Substitutions in a minibinder against a bacterial molybdopterin synthase sulfur carrier subunit

The binder covers a patch of strands and loops on the bacterial molybdopterin synthase sulfur carrier subunit, running out to the target's C-terminal tail. Hydrophobic side chains fill the middle of this surface, and charged ones line an edge. None of these binders has been made or assayed, so every structure and binding effect is a prediction.

Target sequence: MKKKITVRYFALIGERRGIQNDPYETEAATARELLHELQTNKAIPLTTNISKAAVNDKFVDWDAPISDGDRITLMSPFSGG

Starting binder, 78 residues: SETFFDRVAKSTNPEMLEILKEYRLFLKDTREFMKEVIDRAKNDPNTSEEEIKDIRESFEDFFQESEENAKEKIRAAQ

Modelled complex:
């Protein structure tokens, strides 16, 4: 089922412009599936090391479920932007 | 470490200085996010003290990896 979520791209955008919160619609069931989808549609470059995910500001493992209305934060360590 | 980045700040190499500026902005943003995560955990009655400890450790690991990456990028710019 399609879910309407917010994706927060922390430190990922290549330019250091603070946090962006993008409305996003997905059928992904988990944080891992969402990350794969975002890499496939090139919202996140494949070379970016995404080390952590948070759901509603709580760190989760990659198998964590995603629900309608969630705010998902994807984090990359500093790589020089 | 503090000593490495203090030395970089005194450099006249503009590429090294730009990387340092970006790294310091990254740290500022990450510390603000960390505060949001920890504040939310402390206000959630279902959050244990062990969970709060795990959150802090995760940010410490994240900061350590970021520091190593910043040093590598700065050294490559020399």
């Amino acid at each position: 089922m399609k879910k309407k979520i917010t994706v927060r791209y922390f430190a990922l955008i290549g330019e250091r412009r603070g946090i962006q919160n993008d409305p996003y619609e997905t059928e992904a069931a988990t944080a891992r599936e969402l990350l794969h989808e975002l890499q496939t549609n090139k919202a996140i470059p494949l070379t970016t090391n995404i080390s952590k995910a948070a759901v509603n500001d709580k760190f989760v493992d990659w198998d964590a479920p995603i629900s309608d209305g969630d705010r998902i934060t994807l984090m990359s360590p500093f790589s020089g932007g | 470490s503090e000593t490495f980045f203090d030395r970089v700040a005194k450099s006249t190499n503009p590429e090294m200085l730009e990387i340092l500026k970006e790294y310091r902005l990254f740290l500022k943003d990450t510390r603000e996010f960390m505060k949001e995560v920890i504040d939310r955990a402390k206000n959630d009655p279902n959050t244990s003290e062990e969970e709060i400890k795990d959150i802090r450790e995760s940010f410490e690991d994240f900061f350590q990896e970021s520091e190593e990456n910043a040093k590598e990028k700065i050294r490559a710019a020399q």

The binder makes contact through helices 2 and 3. Its Phe33 lies against target Arg8, Phe10, Thr73 and Met75, while its Ile19, Glu22, Tyr23, Phe26, Ser66 and Ala70 surround target Phe78 in the tail. Each variant is made from, and compared with, the best design so far.

Phe59Asn/Phe62Leu/Ser66Leu, all in helix 3, is predicted to diminish binding sharply, and the starting design stays. Originally, binder Phe59 meets the target's own Phe59, binder Phe62 covers target Met75, Ser76 and Pro77, and binder Ser66 hydrogen-bonds to the backbone of target Phe78. The variant has no reliable placement on the target. Removing two rings and a hydroxyl may strip away too much, though the effects cannot be separated.

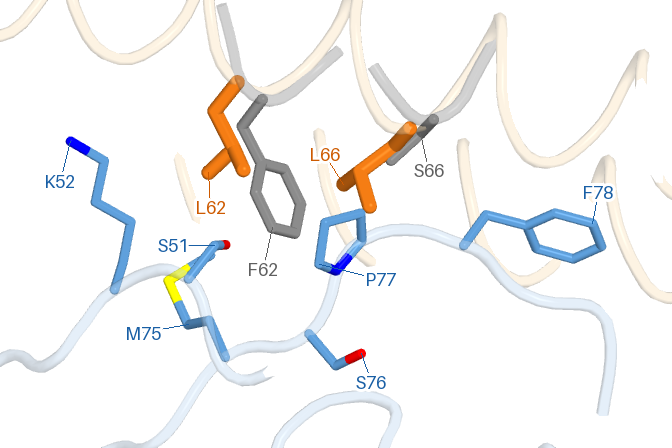
Phe62Leu and Ser66Leu, laid onto the earlier pose near target Met75, Pro77 and Phe78, with old side chains gray, new ones orange and target residues blue. These views use one predicted model apiece and draw its polar contacts as dashes; the description keeps to bonds found in a majority of the models.

With Phe33Leu/Thr47Ser/Glu51Asp, computed binding goes up, and this becomes the best design so far. In helix 2, the smaller Leu33 keeps target Phe10 and Met75 but releases Arg8 and Thr73. Binder Asp51, in helix 3, forms a salt bridge with target Lys58 that glutamate did not, while loop position 47 still has no lasting contact. Binder Phe59 also reaches target Met75, binder Asp61 pairs with target Lys52, and binder Glu65 hydrogen-bonds to target Ser51. Helix 3 may be seated better, but no single substitution can take the credit.

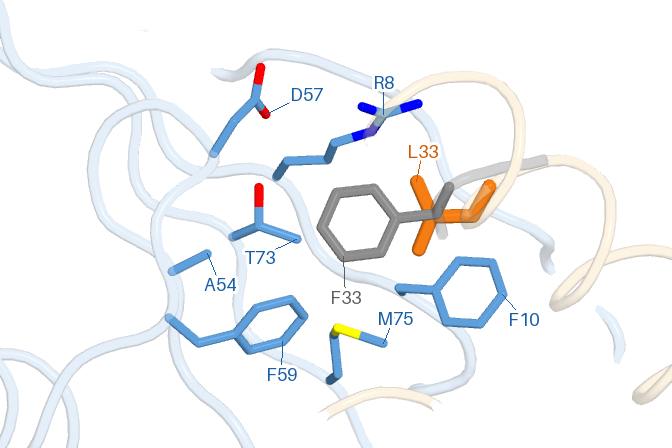
Phe33Leu near target Arg8, Phe10, Thr73 and Met75.

Ser58Val lowers computed binding and is set aside. In helix 3, serine touches only target Phe59, whereas valine also reaches target Lys52. The added contact does not explain the loss; valine's branching close to the backbone may suit this helix poorly.

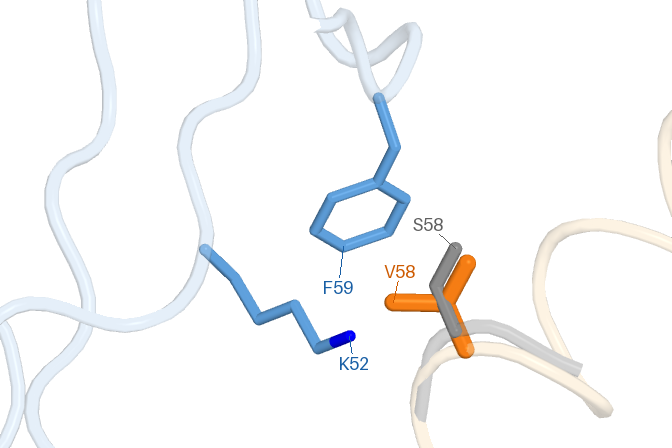
Ser58Val beside target Lys52 and Phe59.

Glu2Arg leaves computed binding essentially unchanged and is not kept. Neither side chain engages the target from this N-terminal loop, which probably explains why reversing the charge matters so little.

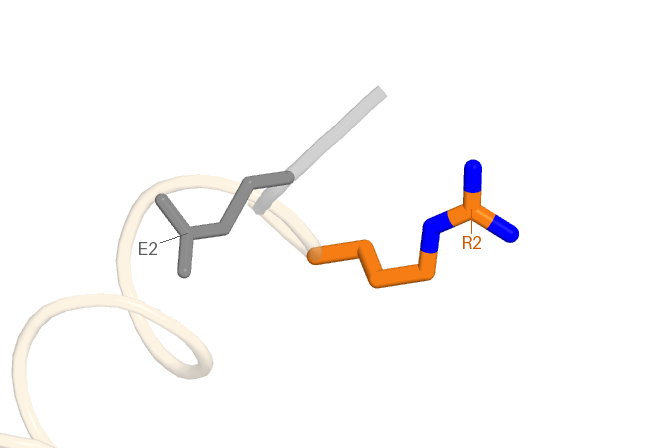
Glu2Arg, with the old binder laid onto the new pose and no target residue near enough to draw.

For Glu36Gln/Phe62Met/Glu65Lys, computed binding goes down steeply, and the variant is dropped. Binder position 36, in helix 2, trades its salt bridge with target Arg8 for a hydrogen bond. Binder Met62 keeps target Met75 and Ser76 but loses Phe10, Lys52 and Pro77, which the broad ring also reached. Binder Lys65 lacks glutamate's hydrogen bonds to target Asn49 and Ser51, and binder Arg40 loses its salt bridge with target Asp57. Any of these could contribute.

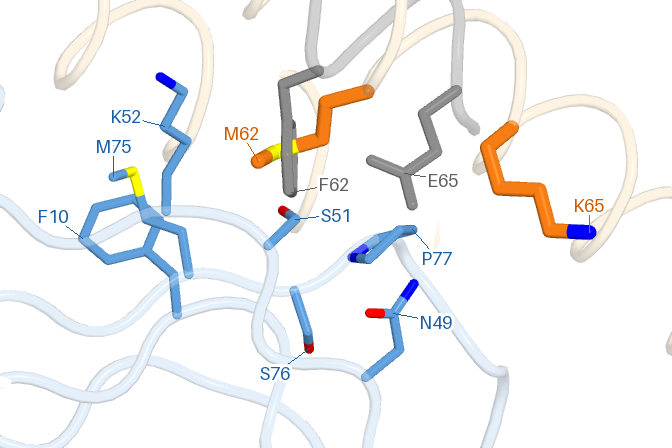
Phe62Met and Glu65Lys near target Phe10, Asn49, Ser51, Met75 and Pro77.

Arg40Glu/Ile55Leu/Glu65Tyr is predicted to diminish binding greatly and is discarded. In helix 2, Arg40 pairs with target Asp57 despite nearby target Arg8 and Arg71. Glutamate pairs with target Arg8 instead but sits near the like-charged Asp57, and binder Glu36 loses its own bridge to that arginine. Binder Leu55 rests more fully on target Asp57 and Phe59, while binder Tyr65 keeps target Pro77 without glutamate's hydrogen bonds. The charge reversal seems merely to relocate the repulsion.

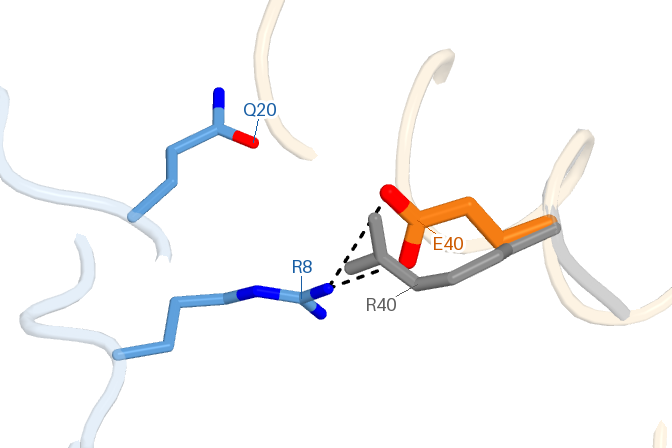
Arg40Glu near target Arg8 and Gln20, with the old binder laid onto the new pose.

Computed binding falls a long way with Tyr23Asp/Asn69Leu/Ala70Ile, which is not adopted. Binder Tyr23 and Ala70 normally flank the ring of target Phe78, and binder Asn69 hydrogen-bonds to its backbone. The variant's placement is uncertain, but a charge beside the ring, a lost amide and added bulk could each disrupt this pocket.

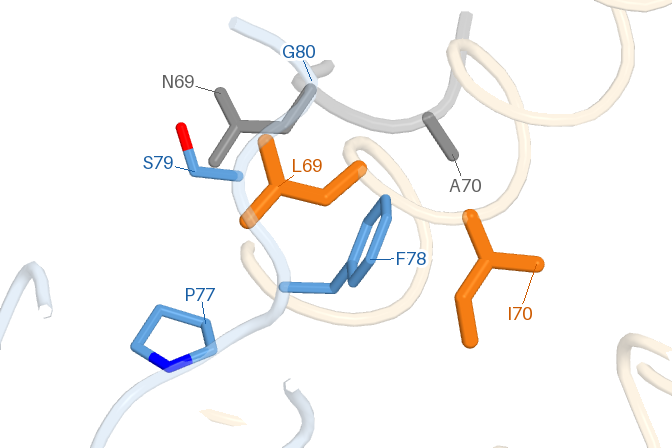
Asn69Leu and Ala70Ile near target Pro77, Phe78, Ser79 and Gly80.

Phe26Arg alone is predicted to diminish binding severely, so phenylalanine stays. From helix 2, the ring contacts target Ala11, Pro77 and Phe78; with arginine, no dependable complex emerges. A flexible, charged side chain is probably a poor match for this nonpolar cluster.

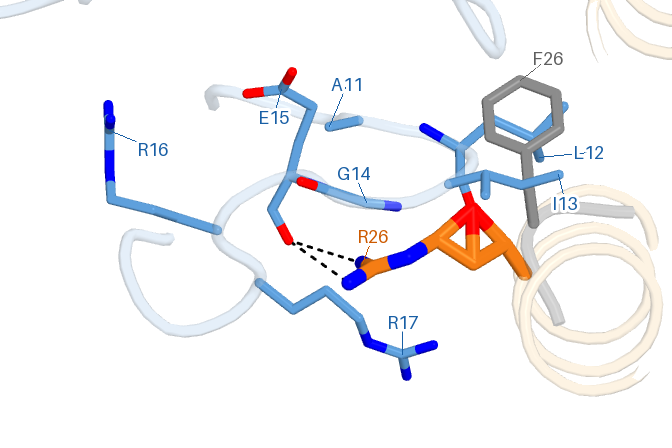
Phe26Arg near the target stretch from Ala11 to Arg17.

Asp29Val/Arg40Phe/Glu65Tyr also sends computed binding far down and is left behind. Binder Asp29 ordinarily lies against target Phe10, while binder Arg40 and Glu65 supply a salt bridge and hydrogen bonds. The new contacts cannot be assigned with confidence, but the larger hydrophobic surface apparently does not make up for those polar groups.

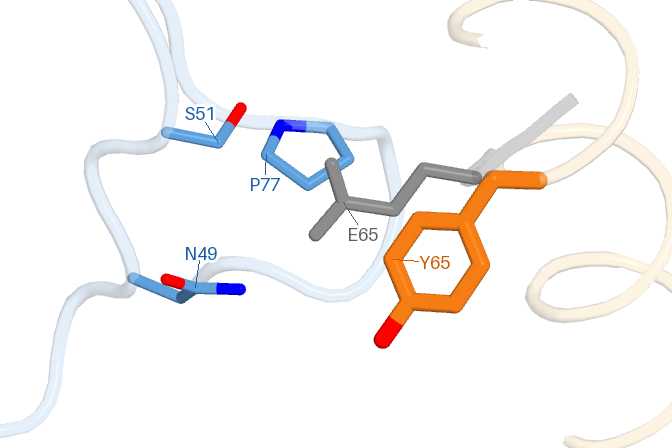
Glu65Tyr near target Asn49, Ser51 and Pro77.

With Tyr23Phe/Val37Arg/Phe62Asp, computed binding drops heavily, and nothing is carried forward. Before the change, binder Tyr23 touches target Phe78, binder Val37 touches target Asp57, and binder Phe62 spans the central patch. The variant finds no trustworthy binding arrangement. A carboxylate facing target Phe10, Met75 and Pro77 is a plausible cause, although it is not tried alone.

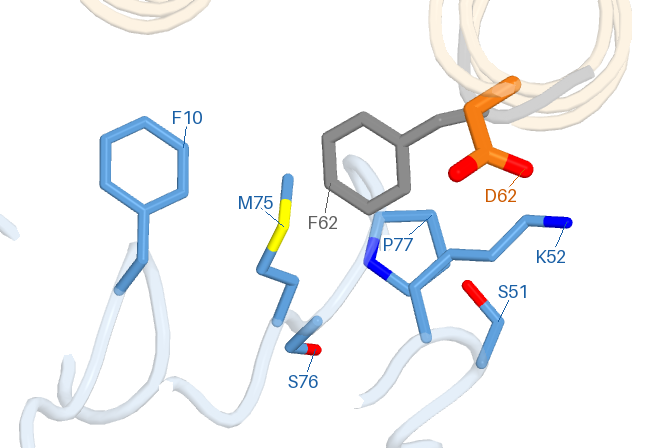
Phe62Asp, laid onto the earlier pose near target Phe10, Met75 and Pro77.

Glu22Met/Ile55Glu/Glu65Val is predicted to diminish binding by a wide margin and is passed over. Binder Met22 touches target Phe78 as glutamate did, and position 55 remains at the fringe. Binder Val65 keeps target Pro77 but cannot make the side-chain hydrogen bonds to Asn49 and Ser51. Binder Asp61 also loses target Lys52, and binder Phe59 loses target Met75, suggesting a looser hold by helix 3.

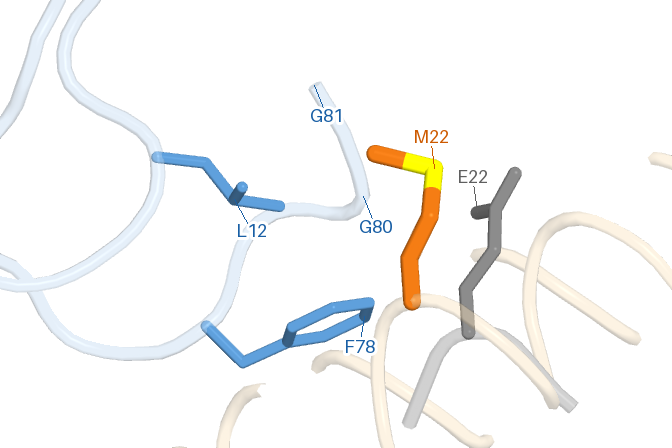
Glu22Met near target Leu12, Phe78, Gly80 and Gly81.

Computed binding goes down substantially for Phe26Met/Glu36Leu/Asn46Met, so it is not retained. Binder Met26 keeps target Ala11 and Phe78 but misses Pro77. Binder Leu36 lies against target Asp57 in place of the salt bridge to Arg8, and binder Arg40 exchanges its bridge to target Asp57 for a hydrogen bond to the backbone of target Asn56. Loop position 46 stays clear of the interface. Both thinner packing and lost charge pairs may matter.

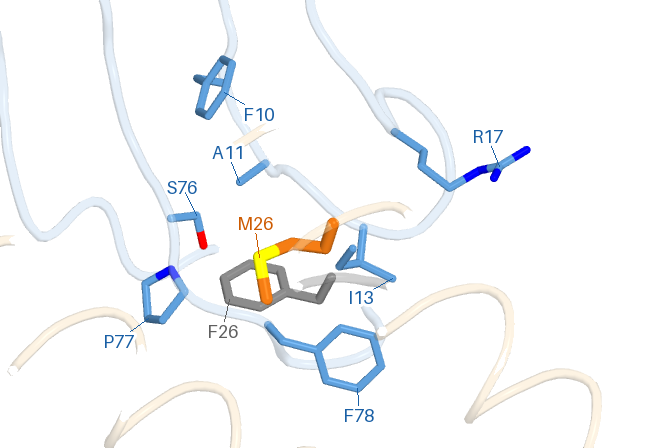
Phe26Met near target Ala11, Pro77 and Phe78.

Thr30Gln/Phe62Met/Lys73Gly brings a large fall in computed binding and is abandoned. It replaces binder Thr30, which contacts target Phe10, the central ring at 62, and binder Lys73, which touches target Gly80 and hydrogen-bonds to its backbone. Glycine may also weaken helix 3, but the modelled complex is too uncertain to show which change matters.

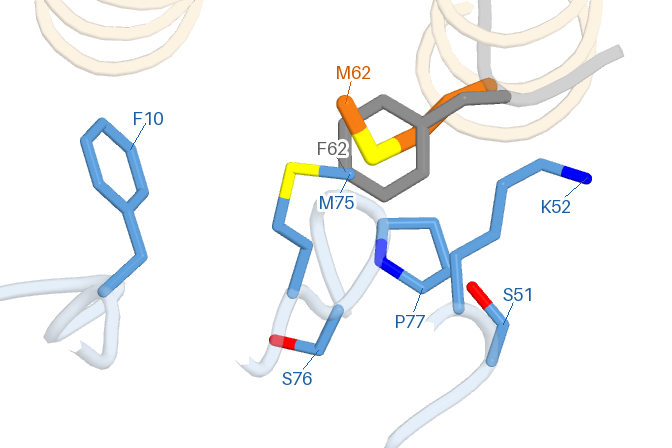
Phe62Met near target Phe10, Lys52, Met75 and Pro77.

Ser58His is predicted to boost binding and becomes the best design so far. Histidine keeps serine's contact with target Phe59 and adds target Lys52. Valine reaches the same pair, so the contacts alone do not explain the gain. A flat, polar ring may fit better between an aromatic side chain and a lysine.

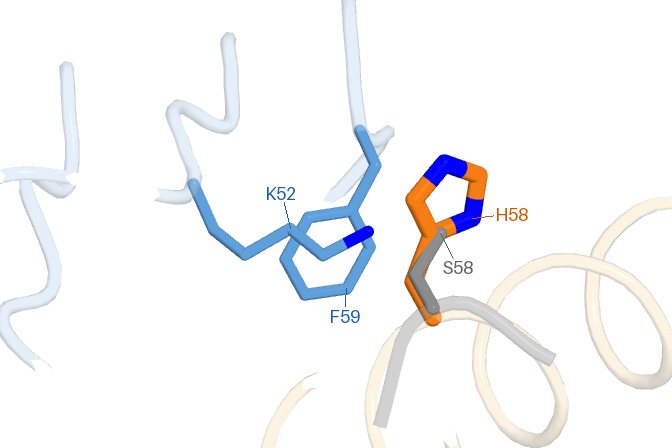
Ser58His beside target Lys52 and Phe59.

With Phe26Tyr, computed binding goes down, and phenylalanine is retained. Tyrosine preserves the contacts with target Ala11, Pro77 and Phe78 and adds hydrogen bonds to the backbone of target Ser76 and Phe78, while binder Glu65 loses its bond to target Ser51. Burying the hydroxyl may cost more than its new bonds return.

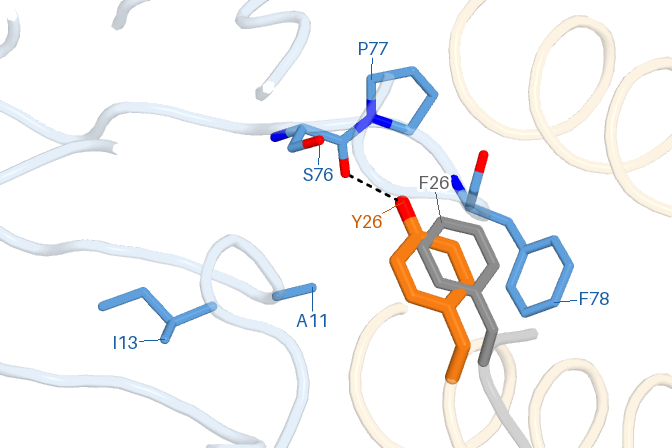
Phe26Tyr near target Ala11, Ser76, Pro77 and Phe78.

Thr12Asp/Glu22Asn/Val37Met makes little difference to computed binding and is not taken up. Loop position 12 remains away from the target, binder Asn22 still touches target Phe78, and binder Met37 adds target Phe59 to valine's contact with Asp57. Binder Asp29 gains a salt bridge with target Arg17, while binder Phe62 loses target Lys52. These shifts may be minor or may cancel.

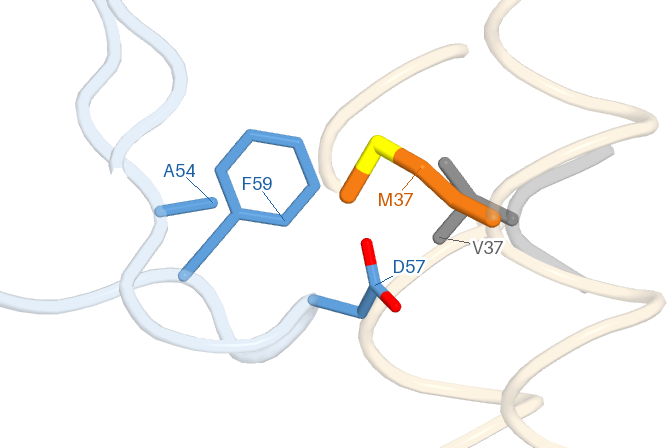
Val37Met near target Ala54, Asp57 and Phe59.

The best design overall carries Phe33Leu/Thr47Ser/Glu51Asp/Ser58His. Its computed binding is far above that of the starting design, and its interface is predicted with confidence.

Final binder: SETFFDRVAKSTNPEMLEILKEYRLFLKDTRELMKEVIDRAKNDPNSSEEDIKDIREHFEDFFQESEENAKEKIRAAQ

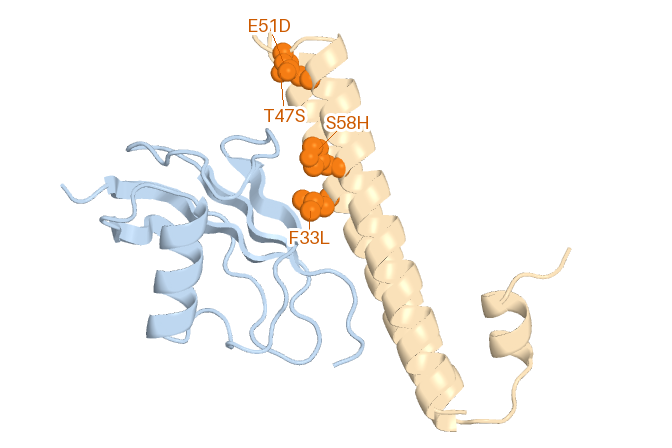
The whole final complex, with the target pale blue, the binder pale orange and side chains that differ from the start as orange spheres.

The predictions favor a binder with two aromatic anchors: Phe26 against target Ala11, Pro77 and Phe78, and Phe62 across target Phe10, Met75 and Pro77. The evidence is firmest at 26, where arginine and even tyrosine each diminish predicted binding; position 62 is changed only alongside others. The favored design has leucine at 33 and histidine, rather than serine or valine, at 58. It encloses target Phe78 with Tyr23 and a small Ala70, and holds the tail's backbone with Ser66, Asn69 and Lys73.

Around that core, the predictions favor complementary charges: binder Glu36, Arg40, Asp51 and Asp61 opposite target Arg8, Asp57, Lys58 and Lys52, respectively, with binder Glu65 hydrogen-bonding to target Asn49 and Ser51. These preferences rest on combined substitutions and are less certain individually. They argue against putting charge into the hydrophobic center, shrinking the anchor rings, or trading the polar rim for hydrophobic bulk.